Client: The patch I want to cover has a tryptophan on one of its loops, beside strands rich in charged side chains. The target is an SRPBCC domain-containing protein from Amycolatopsis, possibly just one domain of it.

Target sequence: MPYPPERLWAFLVSKEGAEIWLGPGAELPRERGAVYETANGTTGEIRSFHEGDRIRLTWRPKDWDHDSTMQVTVSGTGQKSTLRFHQEWLSGPEERAGQRAYWKDVTERVVAALAER

Starting nanobody: QVKLEESGGGSVQTGGSLRLTCAASGRTFDIGTMGWFRQAPGKEREFVSGISKSGSNIGYADSVKGRFTISRDNAKNTVDLQMNSLKPEDTAIYYCAAEEGDDSRWIAPFFDYWGQGTQVTVSS

In silico complex, binder last:
């Protein structure tokens, strides 16, 4: 992304940014063990929070019968940054494909939101 | 950063015993709950046993109760799994896991660190 990593991070942890990647109505907690819930029923809790670097959390959408683990990472130098979503404990190929499409859409929406600012 | 390294795996006949050890290294101060999971070919990884920091909270999967005993040494940052009366269905890769915290929920997504696994094979 053509933005400093600090700017990308600041957006991702903002109310507006968190609603894009966590889901509508979300507020991103910062403390280990703090829980979140989105308006569309995704729940989880923070496993680790490294400011400016990465967040690891559990991820369970409303209709899932299991938890997964998701990590968002921001890296880069100068005026360039990389946004990465990595998800573990998905139940199979269909769920992996669905989550890949979800994170692709999230990435596009983050890019669009940063371009407006 | 925490690294987990398993040892003690191998092959044994039905009714035999093995002792697995997991050593934690690196930034171990924040490690609380530790435990063992296993994965047989073609199956999902499943909980085997776990133990809280103090040892006051211990869990076992129903399939291993009475046969396996978990213990830990906080001075050495190790957790051990004594496996007795082994059966062919205990054949799996055994993974050490640890929480950055002490929640003791016994489910894989809540464990923050994982070892590479050690093979246990039980023959008839």
């Amino acid at each position: 992304m053509p933005y400093p990593p600090e700017r990308l991070w600041a957006f991702l942890v903002s109310k507006e940014g968190a609603e894009i990647w966590l889901g509508p109505g979300a507020e991103l907690p910062r403390e280990r063990g703090a829980v979140y819930e989105t308006a569309n029923g995704t729940t989880g809790e923070i496993r680790s929070f490294h400011e400016g670097d990465r967040i690891r959390l559990t991820w369970r959408p409303k209709d899932w019968d299991h938890d997964s683990t998701m990590q968002v990472t921001v890296s880069g130098t100068g005026q360039k940054s990389t946004l990465r979503f990595h998800q573990e404990w998905l139940s199979g190929p269909e769920e992996r494909a669905g989550q890949r499409a979800y994170w692709k859409d999230v990435t596009e929406r983050v890019v669009a939101a940063l371009a407006e600012r | 950063q925490v690294k987990l390294e398993e040892s003690g795996g191998g092959s044994v006949q039905t009714g035999g015993s093995l002792r697995l050890t997991c050593a934690a290294s690196g930034r171990t101060f924040d490690i609380g709950t530790m435990g063992w999971f296993r994965q047989a070919p073609g199956k999902e990884r499943e909980f085997v046993s776990g133990i809280s920091k103090s040892g006051s909270n211990i869990g076992y999967a129903d399939s291993v109760k009475g046969r396996f005993t978990i213990s830990r040494d906080n001075a050495k940052n190790t957790v051990d799994l004594q496996m007795n009366s082994l059966k062919p269905e205990d054949t799996a890769i055994y993974y050490c896991a640890a929480e950055e915290g002490d929640d003791s929920r016994w489910i894989a997504p809540f464990f923050d660190y994982w070892g590479q696994g050690t093979q246990v094979t039980v023959s008839s």

How does the nanobody sit there?

Consultant: Every structure and outcome here is a computer prediction, with nothing measured. Numbering runs sequentially along each chain, without an antibody scheme. The tryptophan is the target's Trp89, and the binder meets it with framework residues Arg45 and Trp114, plus Ala108 and Pro109 from CDR3. Other CDR3 residues reach the target's Glu45, Arg47 and Thr58 on the strands, and Arg32 and Asp67 in loops.

Client: All the swaps are in the binder's CDR3, and each mutant is compared with the current lead, initially the starting design. What does Pro109Tyr do?

Consultant: It ranks worse. The proline rests against the target's Asp67, Ser68 and Trp89, with a backbone hydrogen bond to Thr69. With tyrosine, no reliable pose emerges. Proline's ring restricts the backbone, so it may hold the loop in a shape that fits here.

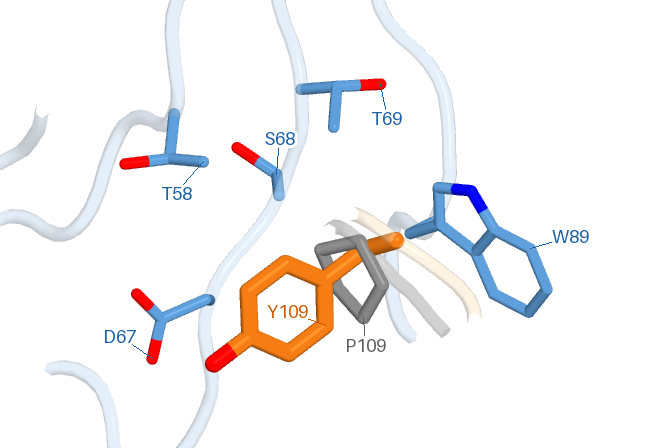
Pro109Tyr with target Asp67, Ser68, Thr69 and Trp89, showing the old side chain in gray, the new in orange and target residues in blue. Here and below, any dashes link polar atoms that lie close in one sampled model; only those that persist from model to model count as bonds in the text.

Client: And Pro109Tyr/Phe111Gln?

Consultant: That scores far below the current lead. Phe111 only grazes the target's Arg56, yet the drop exceeds that of Pro109Tyr alone. The phenylalanine might support the loop itself, though the mutant's placement is too uncertain to tell.

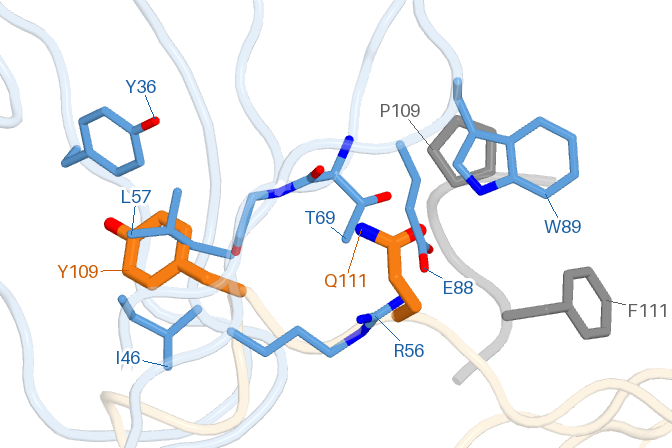
Pro109Tyr/Phe111Gln laid onto the earlier pose, with target Arg56, Thr69 and Trp89.

Client: What about Ala108Val/Asp112Asn?

Consultant: It is predicted to diminish binding sharply. Ala108 lies against the target's Trp89, and Asp112 forms a salt bridge with its Arg47. Valine adds branching and asparagine removes the charge; either could explain why the complex is no longer well defined.

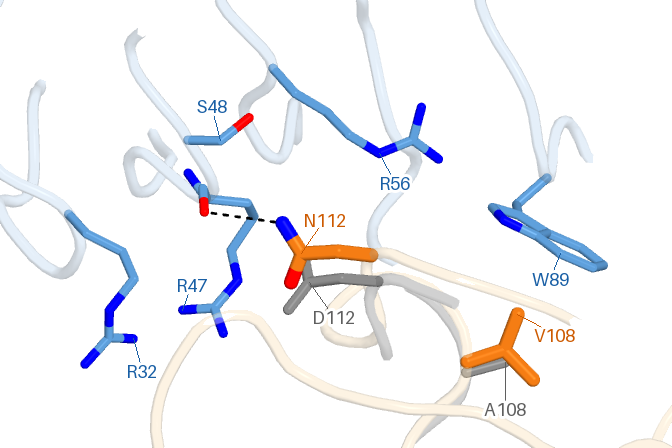
Ala108Val/Asp112Asn with target Arg47 and Trp89.

Client: How does Gly101Ala/Phe110Gly fare?

Consultant: It ranks far worse, without a dependable pose. Gly101 just brushes the target's Arg32, while Phe110 spreads over Glu45, Arg47, Thr58 and Asp67. Removing that ring plausibly leaves a gap, although the alanine may contribute too.

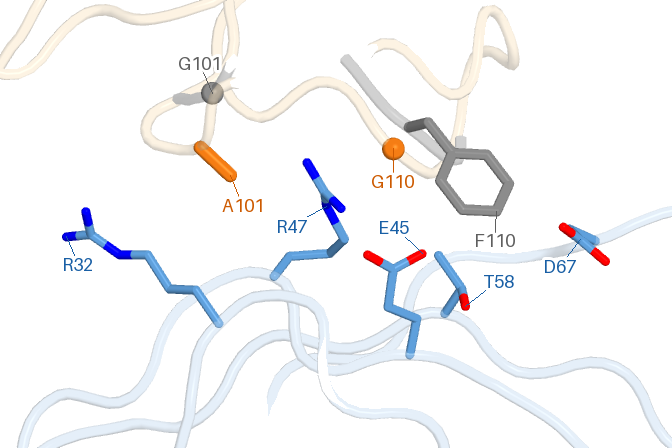
Gly101Ala/Phe110Gly with target Arg32, Glu45, Arg47, Thr58 and Asp67.

Client: What happens with Pro109Arg?

Consultant: The mutant scores far below the current lead. Arginine could in principle pair with the target's Asp67, but no trustworthy arrangement appears. Like tyrosine, it gives up the compact ring that sits beside the target's Trp89.

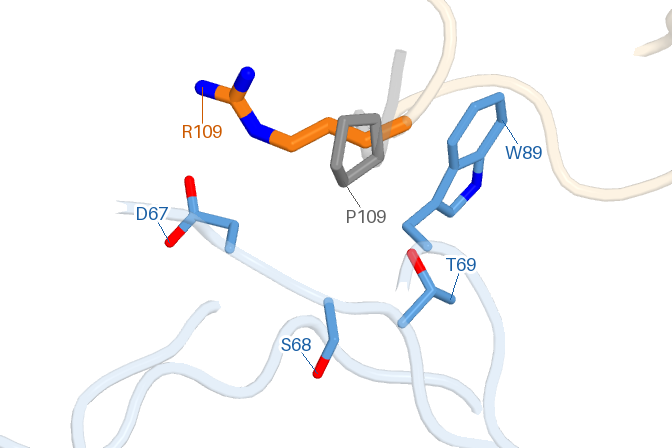
Pro109Arg with target Asp67, Ser68, Thr69 and Trp89.

Client: And Gly101Glu?

Consultant: Predicted binding is greatly diminished. An acid near the target's Arg32 looks attractive, yet the model cannot place this mutant with confidence. Glycine's faint contact doesn't explain the loss; perhaps the loop needs its flexibility or small size.

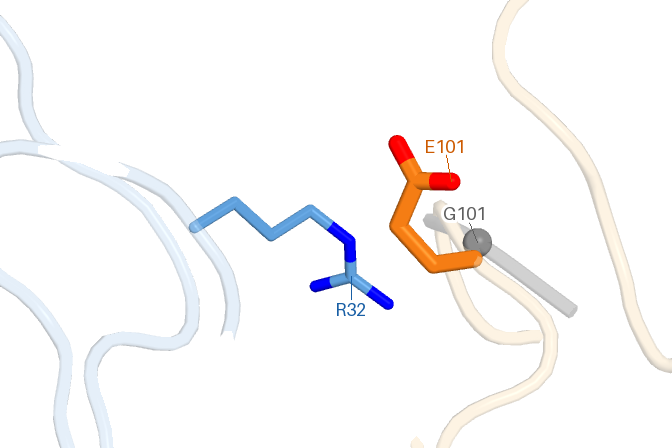
Gly101Glu laid onto the earlier pose, with target Arg32.

Client: Where does Arg105Pro/Ile107Leu land?

Consultant: It ranks far worse. Arg105 has a salt bridge to the target's Glu45, and Ile107 skims Asp67. Proline removes the charge and constrains the backbone, making it the likelier culprit, but the swaps aren't separated and the pose is unresolved.

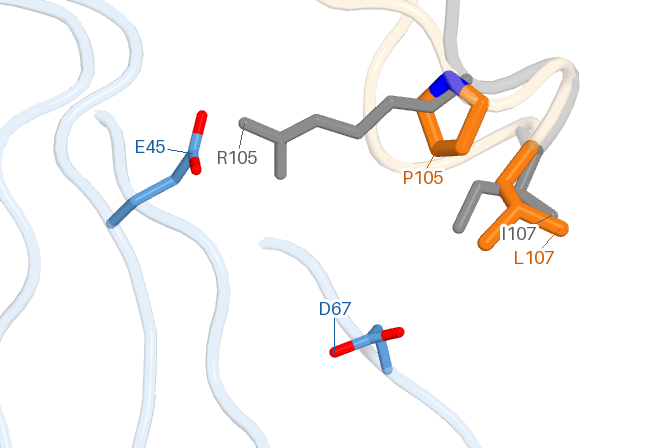
Arg105Pro/Ile107Leu laid onto the earlier pose, with target Glu45 and Asp67.

Client: How about Arg105Glu/Phe110Ile?

Consultant: This scores far below the current lead, with no credible docking. Glutamate would face the target's Glu45 with a like charge, and isoleucine lacks the flat ring that covers Thr58 and its neighbors. Either might hurt.

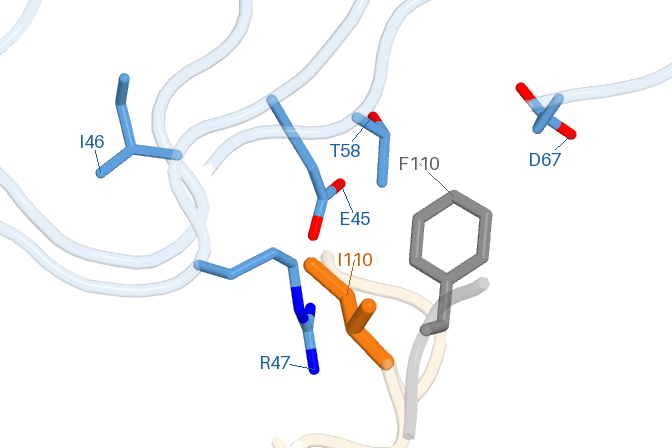
Phe110Ile laid onto the earlier pose, with target Glu45, Arg47, Thr58 and Asp67.

Client: And Arg105Trp/Phe110Met?

Consultant: It too ranks far worse, and its position is uncertain. Tryptophan cannot form the salt bridge to the target's Glu45, and flexible methionine may be a poor substitute for a rigid ring. Hydrophobic character alone seems insufficient at this pair of positions.

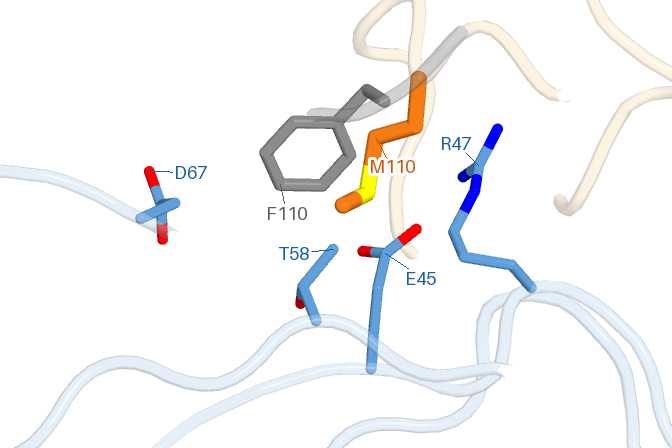
Phe110Met laid onto the earlier pose, with target Glu45, Arg47, Thr58 and Asp67.

Client: What comes of Glu100Ala/Asp112Leu?

Consultant: A steep fall in predicted binding, with no settled pose. Glu100 hydrogen-bonds to the target's Arg32 through its backbone, which alanine could also do, whereas Asp112 needs its side chain to pair with Arg47. Removing two acids beside these arginines probably weakens the attraction.

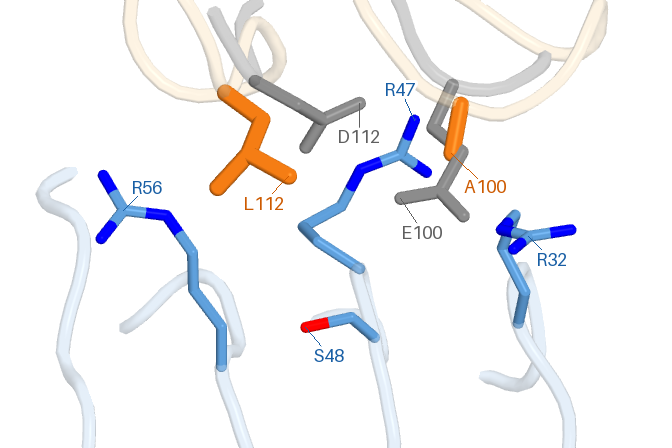
Glu100Ala/Asp112Leu with target Arg32, Arg47 and Arg56.

Client: What about Glu99Gln/Ile107Leu?

Consultant: It ranks better and becomes the current lead. Glu99 grazed the target's Arg32 and Arg47; glutamine grazes only Arg47, and leucine skims Asp67 as isoleucine did. Elsewhere, the binder's Glu100 gains a backbone hydrogen bond to Arg47, though Phe110 stops leaning on that arginine and Arg105 comes near its like charge. These mixed shifts don't clearly explain the gain or credit either swap.

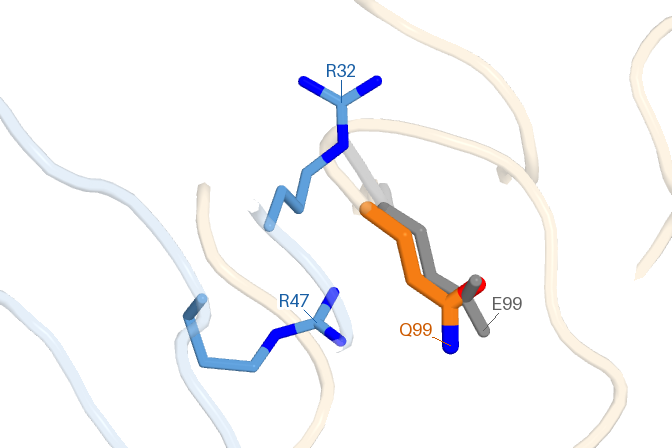
Glu99Gln with target Arg32 and Arg47.

Client: From there, what does Leu107His/Pro109Asn do?

Consultant: It scores far below the current lead and cannot be placed reliably. Leu107 has only a light touch on the target's Asp67, while Pro109 also engages Ser68, Thr69 and Trp89. That fits the other proline replacements, although histidine may share the blame.

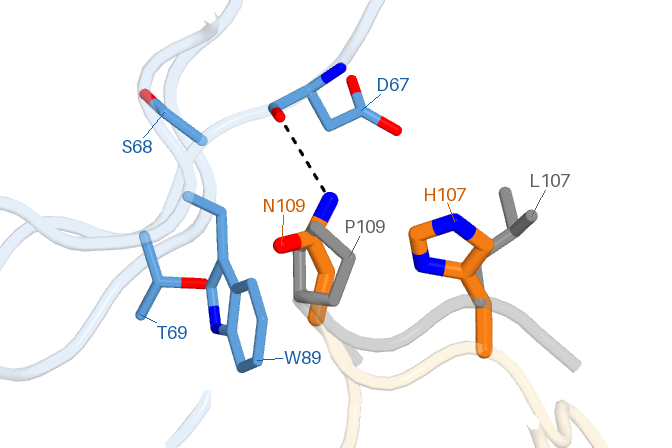
Leu107His/Pro109Asn with target Asp67, Ser68, Thr69 and Trp89.

Client: And Gly101Glu/Asp112Tyr?

Consultant: That is predicted to diminish binding heavily. In the current lead, Asp112 forms salt bridges with the target's Arg47 and Arg56, which tyrosine cannot do. But Gly101Glu alone already left the earlier design without a convincing pose, so the same result here says little about tyrosine.

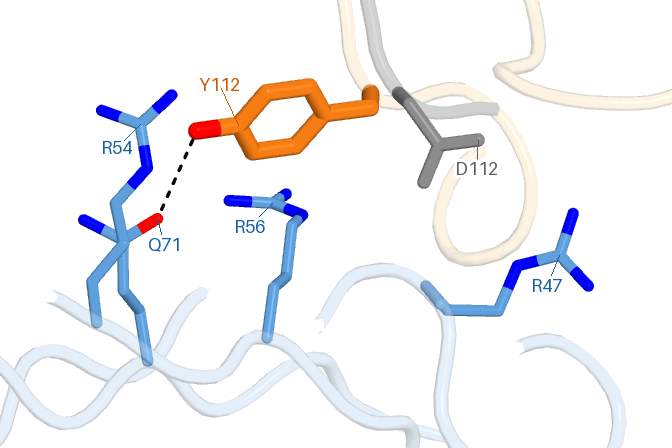
Asp112Tyr with target Arg47 and Arg56.

Client: How does Asp103Gly compare?

Consultant: It scores above the current lead and takes its place. The aspartate paired with the target's Arg47 but also sat near the negative Glu45; glycine only brushes them. The binder's Arg105 loses both its salt bridge to Glu45 and its unfavorable closeness to Arg47. Relief from repulsion, or a freer backbone, may outweigh the lost pairings.

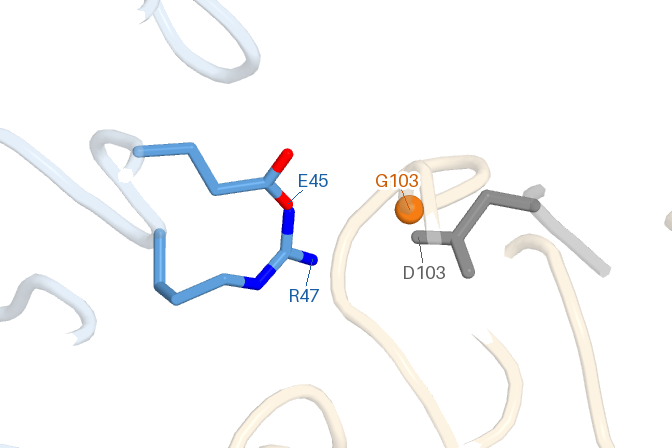
Asp103Gly with target Glu45 and Arg47.

Client: What about Leu107Ile/Phe110Tyr?

Consultant: It is predicted to boost binding, and both swaps carry forward. The restored isoleucine sits more firmly on the target's Asp67 than leucine did. Tyrosine keeps the ring against Glu45, Thr58 and Asp67, adds a hydrogen bond to Thr58, and regains a backbone hydrogen bond to Arg47. A ring with a hydroxyl plausibly suits this polar surface, but neither swap is isolated.

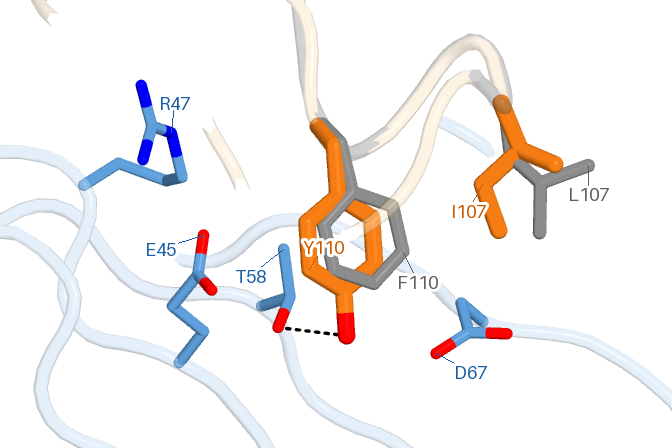
Leu107Ile/Phe110Tyr with target Glu45, Arg47, Thr58 and Asp67.

Client: And Gly101Lys?

Consultant: It ranks worse. Lysine lies along the target's Arg32, hydrogen-bonds to that residue's backbone, and uses its own backbone to bond with Arg47. The binder's Glu100 trades its Arg47 bond for a salt bridge to Arg32, and Tyr110 gains a hydrogen bond to Asp67. The added contacts don't explain the decline. Since glutamate also did worse here, losing glycine may matter more than the charge.

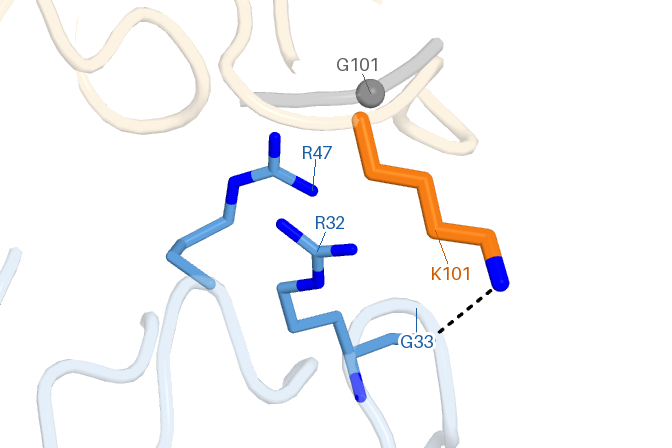
Gly101Lys with target Arg32, Gly33 and Arg47.

Client: What does Ile107Val do?

Consultant: It scores about level with the current lead, which stays. The shorter valine only just reaches the target's Asp67, suggesting that isoleucine's closer contact contributes little.

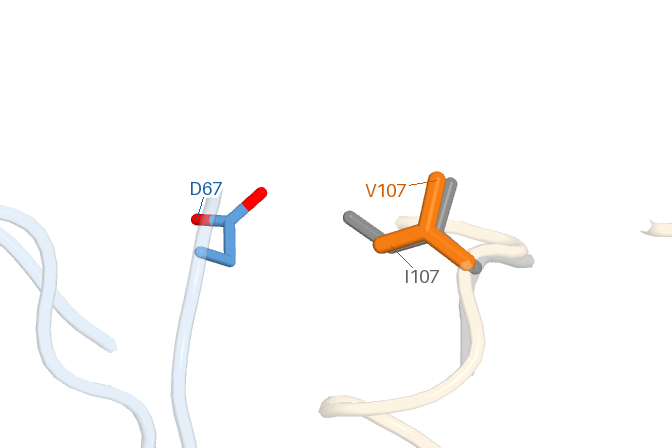
Ile107Val with target Asp67.

Client: Which design comes out best overall?

Consultant: The one carrying Glu99Gln/Asp103Gly/Phe110Tyr, with Ile107 back as it began. It ranks far better than the start, and its predicted interface is confident.

Final nanobody: QVKLEESGGGSVQTGGSLRLTCAASGRTFDIGTMGWFRQAPGKEREFVSGISKSGSNIGYADSVKGRFTISRDNAKNTVDLQMNSLKPEDTAIYYCAAQEGDGSRWIAPYFDYWGQGTQVTVSS

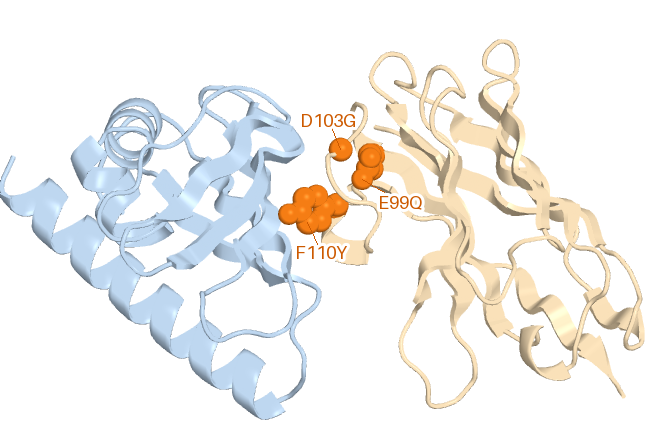
The whole final complex, with the target pale blue, the binder pale orange and side chains that differ from the start as orange spheres.

Client: So what does this target want from a binder?

Consultant: The predictions favor a compact Pro109 against the target's Trp89, with the binder's Ala108, Arg45 and Trp114 also gathered on that ring. They favor an aromatic side chain at binder position 110, with tyrosine reaching the target's Thr58, and an acidic Asp112 facing its Arg47 and Arg56. In the final model, the binder's Ser104 hydrogen-bonds to the target's Glu45, and its Arg105 pairs with Asp67 despite lying near Arg60. Support for particular side chains at binder positions 105, 108, 110 and 112 comes only from paired swaps, so it is less certain.

Glycine is preferred at binder positions 101 and 103, while 107 tolerates isoleucine, valine or leucine. The predictions argue against replacing Pro109, putting a long charged side chain at 101, or stripping the ring from 110. They also discourage an acid at 103, where a salt bridge to the target's Arg47 comes with a like charge next door.